Editing a minibinder against a Rugamonas PEP-CTERM protein

The target was a PEP-CTERM protein-sorting domain-containing protein from Rugamonas. Its binding site lay across a set of beta strands and their neighbouring loops, and the binder was a 94-residue miniprotein.

Target sequence: MNMTTKAALAAIALTASMFAPQAQAATPVDHALVNLIDFNSDNLGNSFAGAGDFSDHFTFTTDASAYITDALLHTVKTEVTISSFGLYLASNNSLVGSSAIEVSETDSSVAQAGSGYWRFSGVNIAANTDYYVAVNGSVLSTSGTAYGGTVFITAVPEPETYAMLLGGLGIMAFLARRRKAA

Starting binder: GWRMVSKLFFIGGKIINADIDVEVEEDDDKIKIKIEIENDDDDVDFPDETIDIVTDLEPGKYKDDDNGVDIIVIDDFIFLTSDNFIIILKKEDD

Here is the predicted structure of the unmutated complex.
């Protein structure tokens, strides 16, 4: 047992300072987006019975295609505050490209009272790679609430450089075979 | 036309099974939306509901105070929210 209550309170205060609010207060909960790749869209969402912080990871793995990813979410009035919304690379938890969401309930041509929306668009993702969409925030309601949204993907044609390179190598291989007659 | 791309129905912070059908008609610069919600949950009893909404198609935020529905029109989406649901409609191109 600690020798003094004052020493224990000082230790608790130091520990509390070490656990001061940060981007990762809540433990992430994984939700698989099982329909995203096959159907080019899937649902984002969660519901909450009471107040508290949350972290939701909506996970998926791309197939042999590269994609452009767009996503939207909306909350019920001001009962849920979204602190971050973005796309991440699962291997190292890094934010993908310029997909960081500027979270603002008033950041569009639409002024909102009691409801917010968040979006990111035009985010390039690679083939055969593990990703997740992260939604982090706080529930302010004690009577129950939710957020909902959608993520979309669009297949990306091969970059012109790769297409030109592959076509050029094919043409050169074909021409090299023909030129052996000399 | 308009398609429902997301739906969430909830009571007291619990996701509830509901059959939601949405019919959408465009008339000039307005849109008419009928939402039919039928109970499909074995454990929770709630009444069926029909909601009729008329709103503008111009980008903006709108309210249907009679039904308690907030409406956001932005890009090719319409967001419909109440205390019990979130519905997202997307305009389909050819």
């Amino acid at each position: 047992m600690n020798m003094t209550t004052k020493a224990a309170l000082a230790a608790i205060a130091l520990t509390a300072s070490m656990f001061a609010p940060q981007a990762q207060a809540a433990t992430p909960v994984d939700h698989a987006l099982v329909n995203l790749i096959d159907f080019n869209s899937d649902n984002l969402g969660n519901s909450f019975a009471g107040a508290g912080d949350f972290s939701d990871h909506f996970t998926f793995t791309t197939d042999a295609s590269a994609y452009i990813t767009d996503a939207l979410l909306h909350t019920v009035k001001t009962e849920v505050t979204i602190s971050s919304f973005g796309l991440y690379l699962a291997s190292n938890n890094s934010l993908v490209g310029s997909s960081a969401i500027e979270v603002s309930e008033t950041d569009s041509s639409v002024a909102q009272a009691g409801s917010g929306y968040w979006r990111f668009s035009g985010v390039n993702i690679a083939a055969n790679t593990d990703y997740y969409v992260a939604v982090n925030g706080s529930v302010l309601s004690t009577s129950g609430t939710a957020y909902g949204g959608t993520v979309f993907i669009t297949a990306v044609p091969e970059p012109e450089t790769y297409a030109m390179l592959l076509g050029g190598l094919g043409i050169m291989a074909f021409l090299a075979r023909r030129r052996k007659a000399a | 036309g308009w398609r429902m791309v997301s739906k969430l129905f909830f009571i007291g912070g619990k996701i509830i099974n509901a059959d939601i059908d949405v019919e959408v008609e465009e008339d000039d610069d307005k849109i008419k939306i009928k939402i039919e919600i039928e109970n499909d949950d074995d454990d929770v009893d709630f009444p069926d509901e029909t909601i009729d909404i008329v709103t503008d198609l111009e980008p903006g935020k709108y309210k249907d105070d009679d039904n308690g529905v907030d409406i956001i029109v932005i890009d090719d989406f319409i967001f419909l929210t109440s205390d019990n649901f979130i519905i997202i409609l997307k305009k389909e191109d050819d």

All structures and outcomes here were computed, and none was checked by experiment. The starting binder was the first lead, and each variant was made from the current lead and compared with it.

1. The first edit was V73K, in binder strand 6, where the valine had no lasting contact with the target. Predicted target engagement was reduced relative to the current lead, and the edit was dropped. The variant could not be placed reliably on the target. Strand side chains alternate direction, and binder residues 72 and 74 faced the target, so the lysine may have pushed a charge into the binder's own core.

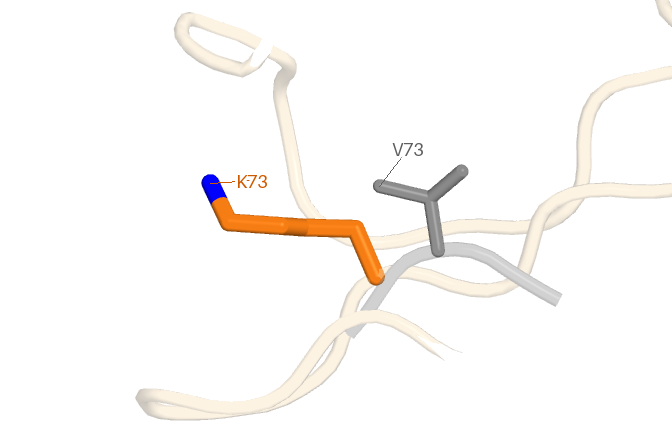
V73K is shown with the old side chain gray and the new one orange; target residues, blue in other close-ups, are too distant to appear. Dashes in these pictures mark polar contacts in a single prediction; a bond that most other predictions lack is treated as absent in the text.

2. The edits S6A and G13V came together. Binder S6, in strand 1, hydrogen-bonded to target N43 and the backbone of target G149, while the backbone of binder loop residue G13 bonded to target S47. In the model, the pair appeared to leave the binder worse at binding, and neither was kept. No dependable pose emerged. Alanine lacks serine's hydroxyl and valine restricts a loop more than glycine does, so either could have been responsible.

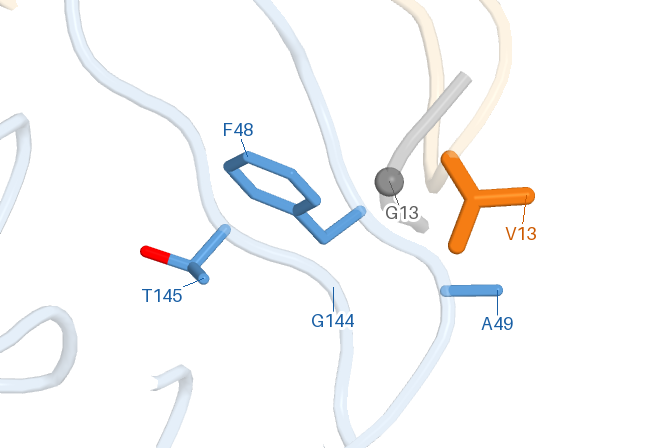
G13V is shown with target F48, A49, G144 and T145.

3. Next came I15P and F77Y. Binder I15, in a loop, rested against target S47, and binder F77, in strand 7, lay on target L72 and F152. With these edits, predicted affinity climbed sharply, and the variant became the current lead. Binder Y77 kept the ring contacts and added a hydrogen bond to target D70, while P15 only grazed target S47. The pose shifted: binder L8 reached target G45 and N46, binder G13 formed a backbone-to-backbone hydrogen bond with target F48, and binder F10 left target V76. The new hydroxyl and a stiffer loop may both have helped.

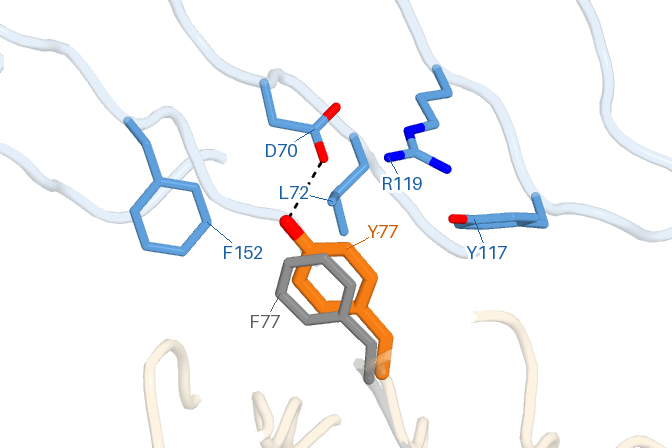
F77Y is shown with target D70, L72, Y117, R119 and F152.

4. The edit I72L changed a strand 6 residue that touched target H74 and E105. Computed engagement improved, making this the current lead. The leucine lay against target H74 and Y117. Binder K61 gained a hydrogen bond to the backbone of target G114 and a contact with target S115, and binder D75 bonded to target Y117. Moving the side chain's branch point probably let this region settle differently.

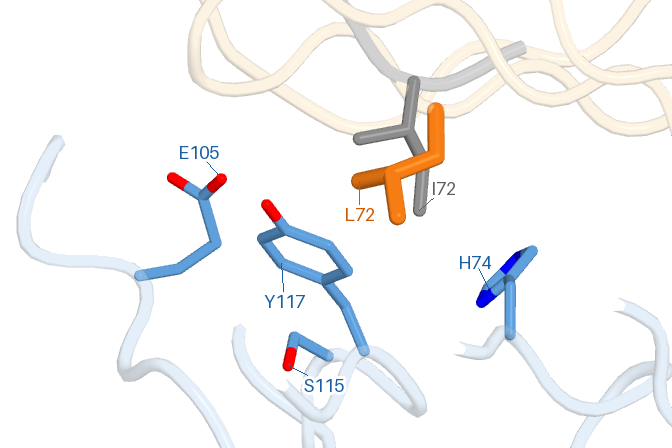
I72L is shown with target H74, E105, S115 and Y117.

5. Also in strand 6, D70L replaced a binder aspartate that only brushed target K77. The modelled binder appeared far worse at binding, and the edit was discarded. The leucine hardly reached target A113 and S115. Binder T81 gained a hydrogen bond to target H74, but binder L72 lost its contact with that histidine, and the recently gained hydrogen bonds of binder K61 and D75 disappeared. The edit seemingly disturbed its neighbours while burying little surface itself.

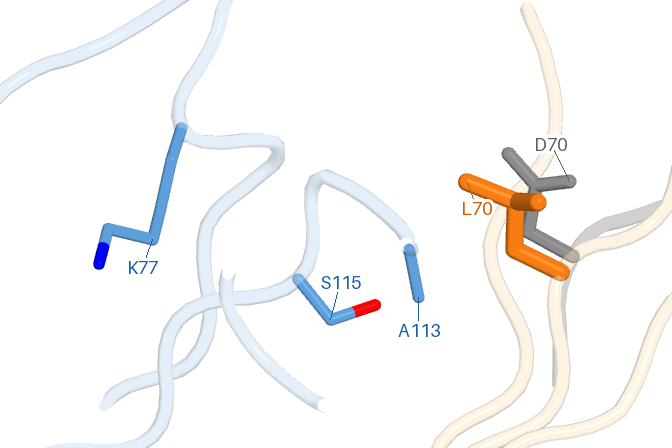
Binder edit D70L is shown with target K77, A113 and S115.

6. The edit I74F enlarged a strand 6 residue that leaned on target Y117. Predicted affinity slipped, so isoleucine stayed. The ring touched target V103, E105, S108 and Y117, and binder L72 and D75 reached target E105 and S108, respectively. However, binder K61 lost target G114 and S115, and binder L72 lost target H74. The extra bulk may have displaced interactions worth more than those it created.

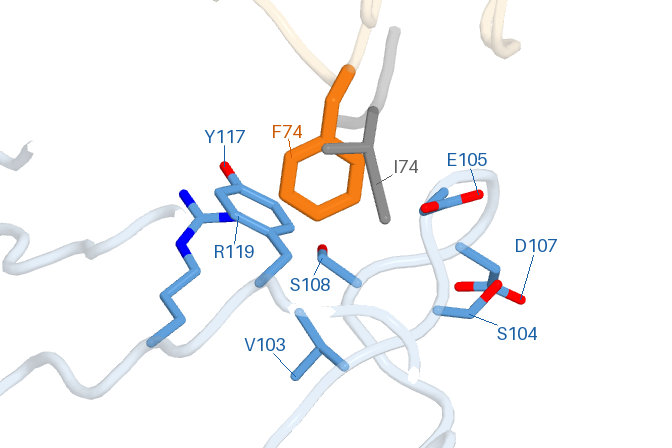
I74F is shown with nearby target residues, including V103, E105, S108 and Y117.

7. This variant combined V73N and D83Q. Binder V73 had no persistent target partner, whereas binder loop residue D83 formed a salt bridge with target K77. Predicted engagement fell below that of the current lead, and both edits were dropped. The binder adopted a different pose, with Q83 against target F152 and N73 still lacking a steady contact. Removing the charge pair, putting a polar group at a probably inward position, or both could explain this.

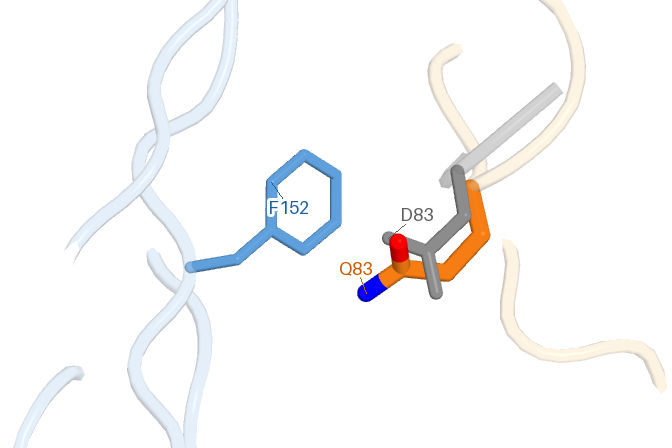
D83Q is shown beside target F152, with the two binders superimposed.

8. The edit Y77M replaced the binder tyrosine that bonded to target D70 and covered target L72 and F152. In the model, binding appeared much weaker, and tyrosine was retained. There was no trustworthy pose to inspect. Methionine is hydrophobic but offers neither a flat ring nor a hydroxyl, which this patch probably favored.

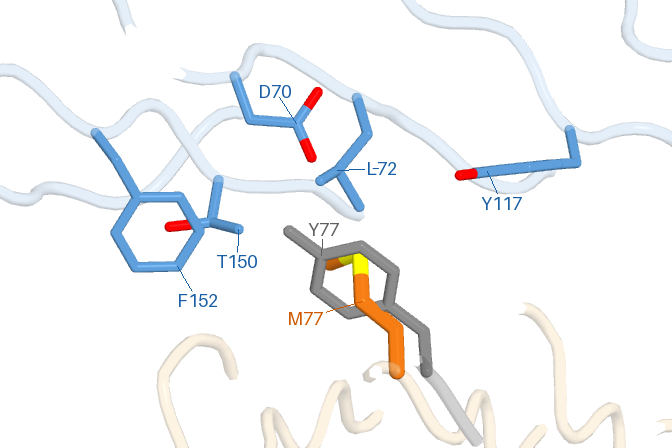
Y77M is overlaid on the lead's pose with target D70, L72, Y117, T150 and F152.

9. The edits V5S and F10M were paired. Binder V5, in strand 1, touched target F152, and binder loop residue F10 sat against target S47, T145 and A146. Expected affinity dropped steeply, and the current lead stood. The variant's placement was uncertain. Packing may have weakened at both spots, though the cost could not be divided between the edits.

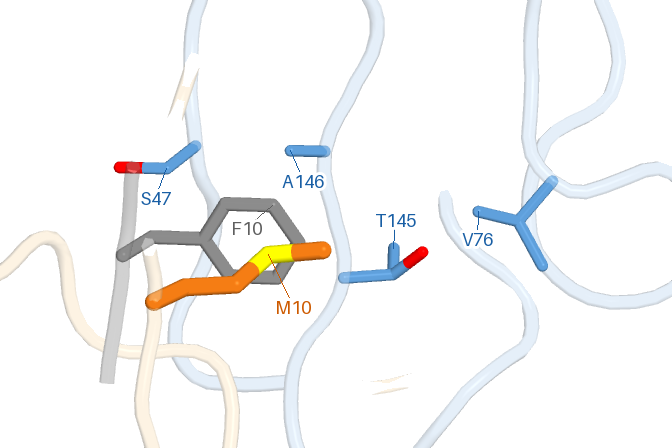
F10M is shown with target S47, V76, T145 and A146.

10. The next variant carried L8F and I88V. Binder L8, in strand 1, contacted target G45 and N46, and binder I88, in strand 8, covered target G149. Computed engagement was reduced, and neither edit was carried forward. Binder F8 met target N46, S47 and A146, but V88 scarcely reached target G149. The hydrogen bonds from binder K61 to target G114 and binder D75 to target Y117 were lost. Glycine offers no side chain to meet a shortened partner, so valine may have left a gap, or the larger ring may have nudged the binder.

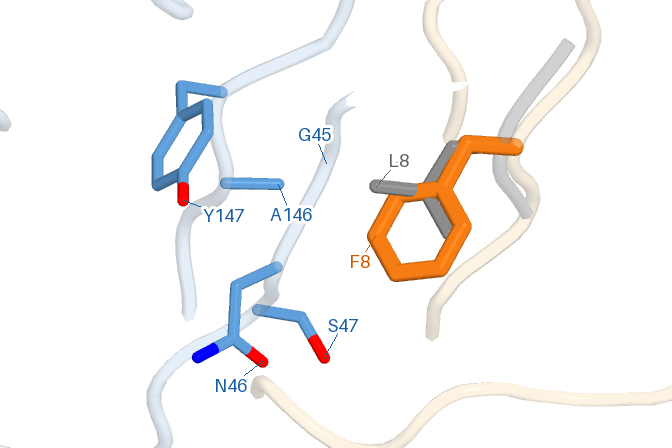
L8F is shown with target G45, N46, S47, A146 and Y147.

11. In strand 7, F79N replaced a ring that spanned target L72, H74 and Y117. The edit appeared to leave the modelled binder far worse at binding, and it was rejected. Asparagine still touched target H74 and Y117 but no longer target L72. The backbone of binder V5 gained a hydrogen bond to target T150, while binder Y77 lost its bond to target D70. The phenylalanine likely both covered the target leucine and helped position the neighbouring binder tyrosine.

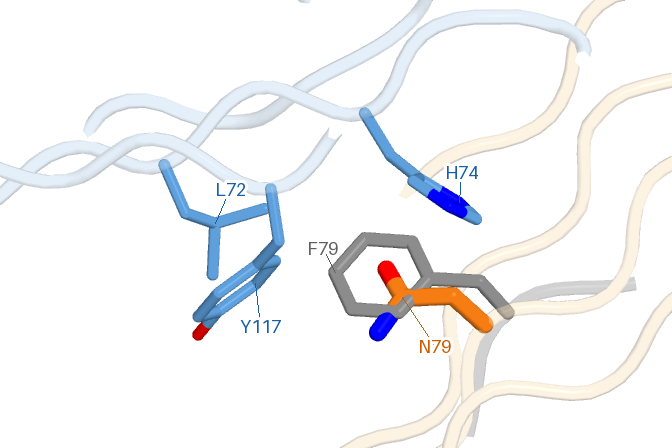
F79N is shown with target L72, H74 and Y117.

12. The edit Y77L returned to the binder tyrosine that engaged target D70, L72 and F152. With leucine there, predicted affinity fell sharply, and the current lead was unchanged. No reliable pose was found. Together with the methionine result, this suggested that hydrophobicity alone was not enough at this position.

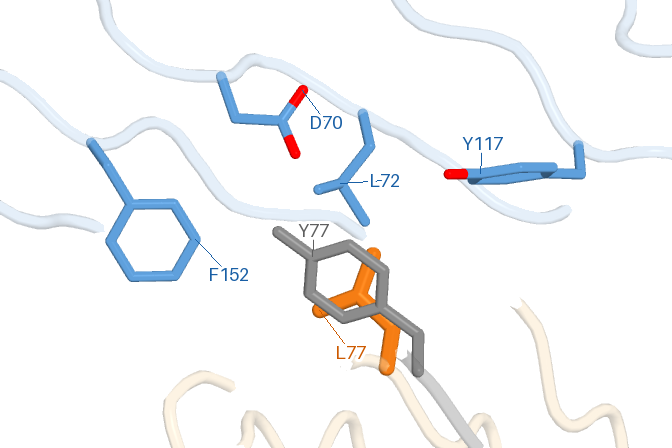
Y77L is overlaid on the lead's pose with target D70, L72, Y117 and F152.

13. The edits R3Y and K7N both fell in binder strand 1, where R3 had no stable target contact and K7 only skimmed target N43. Predicted engagement improved, and this variant became the current lead. Binder Y3 likewise had no regular partner, and N7 just skimmed target N43, so the contacts did not explain the gain. Both edits removed positive charge, but neither was tested alone.

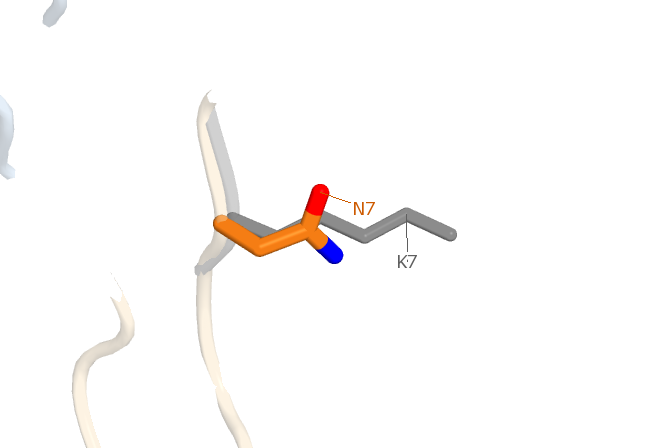
K7N is shown with no target residue near enough to be drawn.

14. The edit L72E put a carboxylate where the binder's leucine had rested on target H74 and Y117. In the model, the binder appeared no better or worse at binding, and leucine stayed. The glutamate hydrogen-bonded to target H74, which plausibly offset the lost packing, since histidine can serve as either a packing surface or a polar partner.

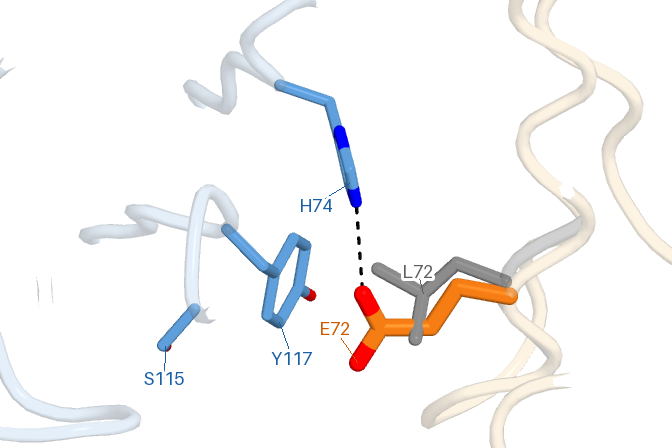
Binder edit L72E is shown with target H74, S115 and Y117.

15. The edits F10L and I74M were made together. In the current lead, binder F10 touched target S47, V76, T145 and A146, and binder I74 touched target V103 and Y117. Predicted affinity fell a long way, and both edits were discarded. The binder sat in a different pose, with L10 on target L72 and M74 on target G45, N46 and S47. The original side chains may have helped set its orientation, though their separate roles were unresolved.

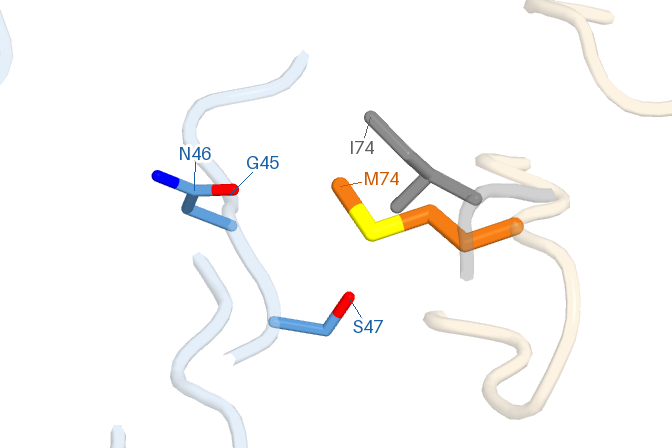
I74M is shown with target G45, N46 and S47, with the two binders superimposed.

The best design overall was variant 13, which carried R3Y, K7N, I15P, I72L and F77Y. It was predicted to bind far better than the starting binder, and its interface was modelled with confidence.

Final binder: GWYMVSNLFFIGGKPINADIDVEVEEDDDKIKIKIEIENDDDDVDFPDETIDIVTDLEPGKYKDDDNGVDILVIDDYIFLTSDNFIIILKKEDD

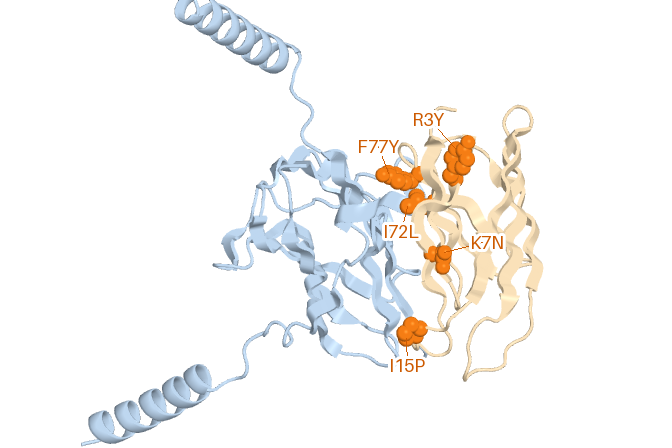
The whole final complex is shown with the target pale blue, the binder pale orange and the side chains that differ from the start as orange spheres.

For this target, the predictions favored two aromatic residues on binder strand 7: a tyrosine at 77 to cover target L72 and F152 while bonding to target D70, and a phenylalanine at 79 across target L72, H74 and Y117. Beside them, binder position 74 suited isoleucine better than phenylalanine, and binder position 72 accepted leucine or glutamate against target H74.

The best model also kept binder S6 and G13 for hydrogen bonds, binder V5, L8, F10 and I88 for nonpolar packing, and binder D83 opposite target K77, although these were edited only in pairs. Binder D75, which formed a salt bridge with target R119, and binder I86, which lay over target V76 and A146 to G148, were never varied.

The predictions disfavored removing the rings at binder positions 77 and 79, replacing binder D70 with leucine, and putting lysine, or perhaps any polar residue, at binder position 73. They favored keeping the surrounding interactions intact over adding contacts at one position at their expense.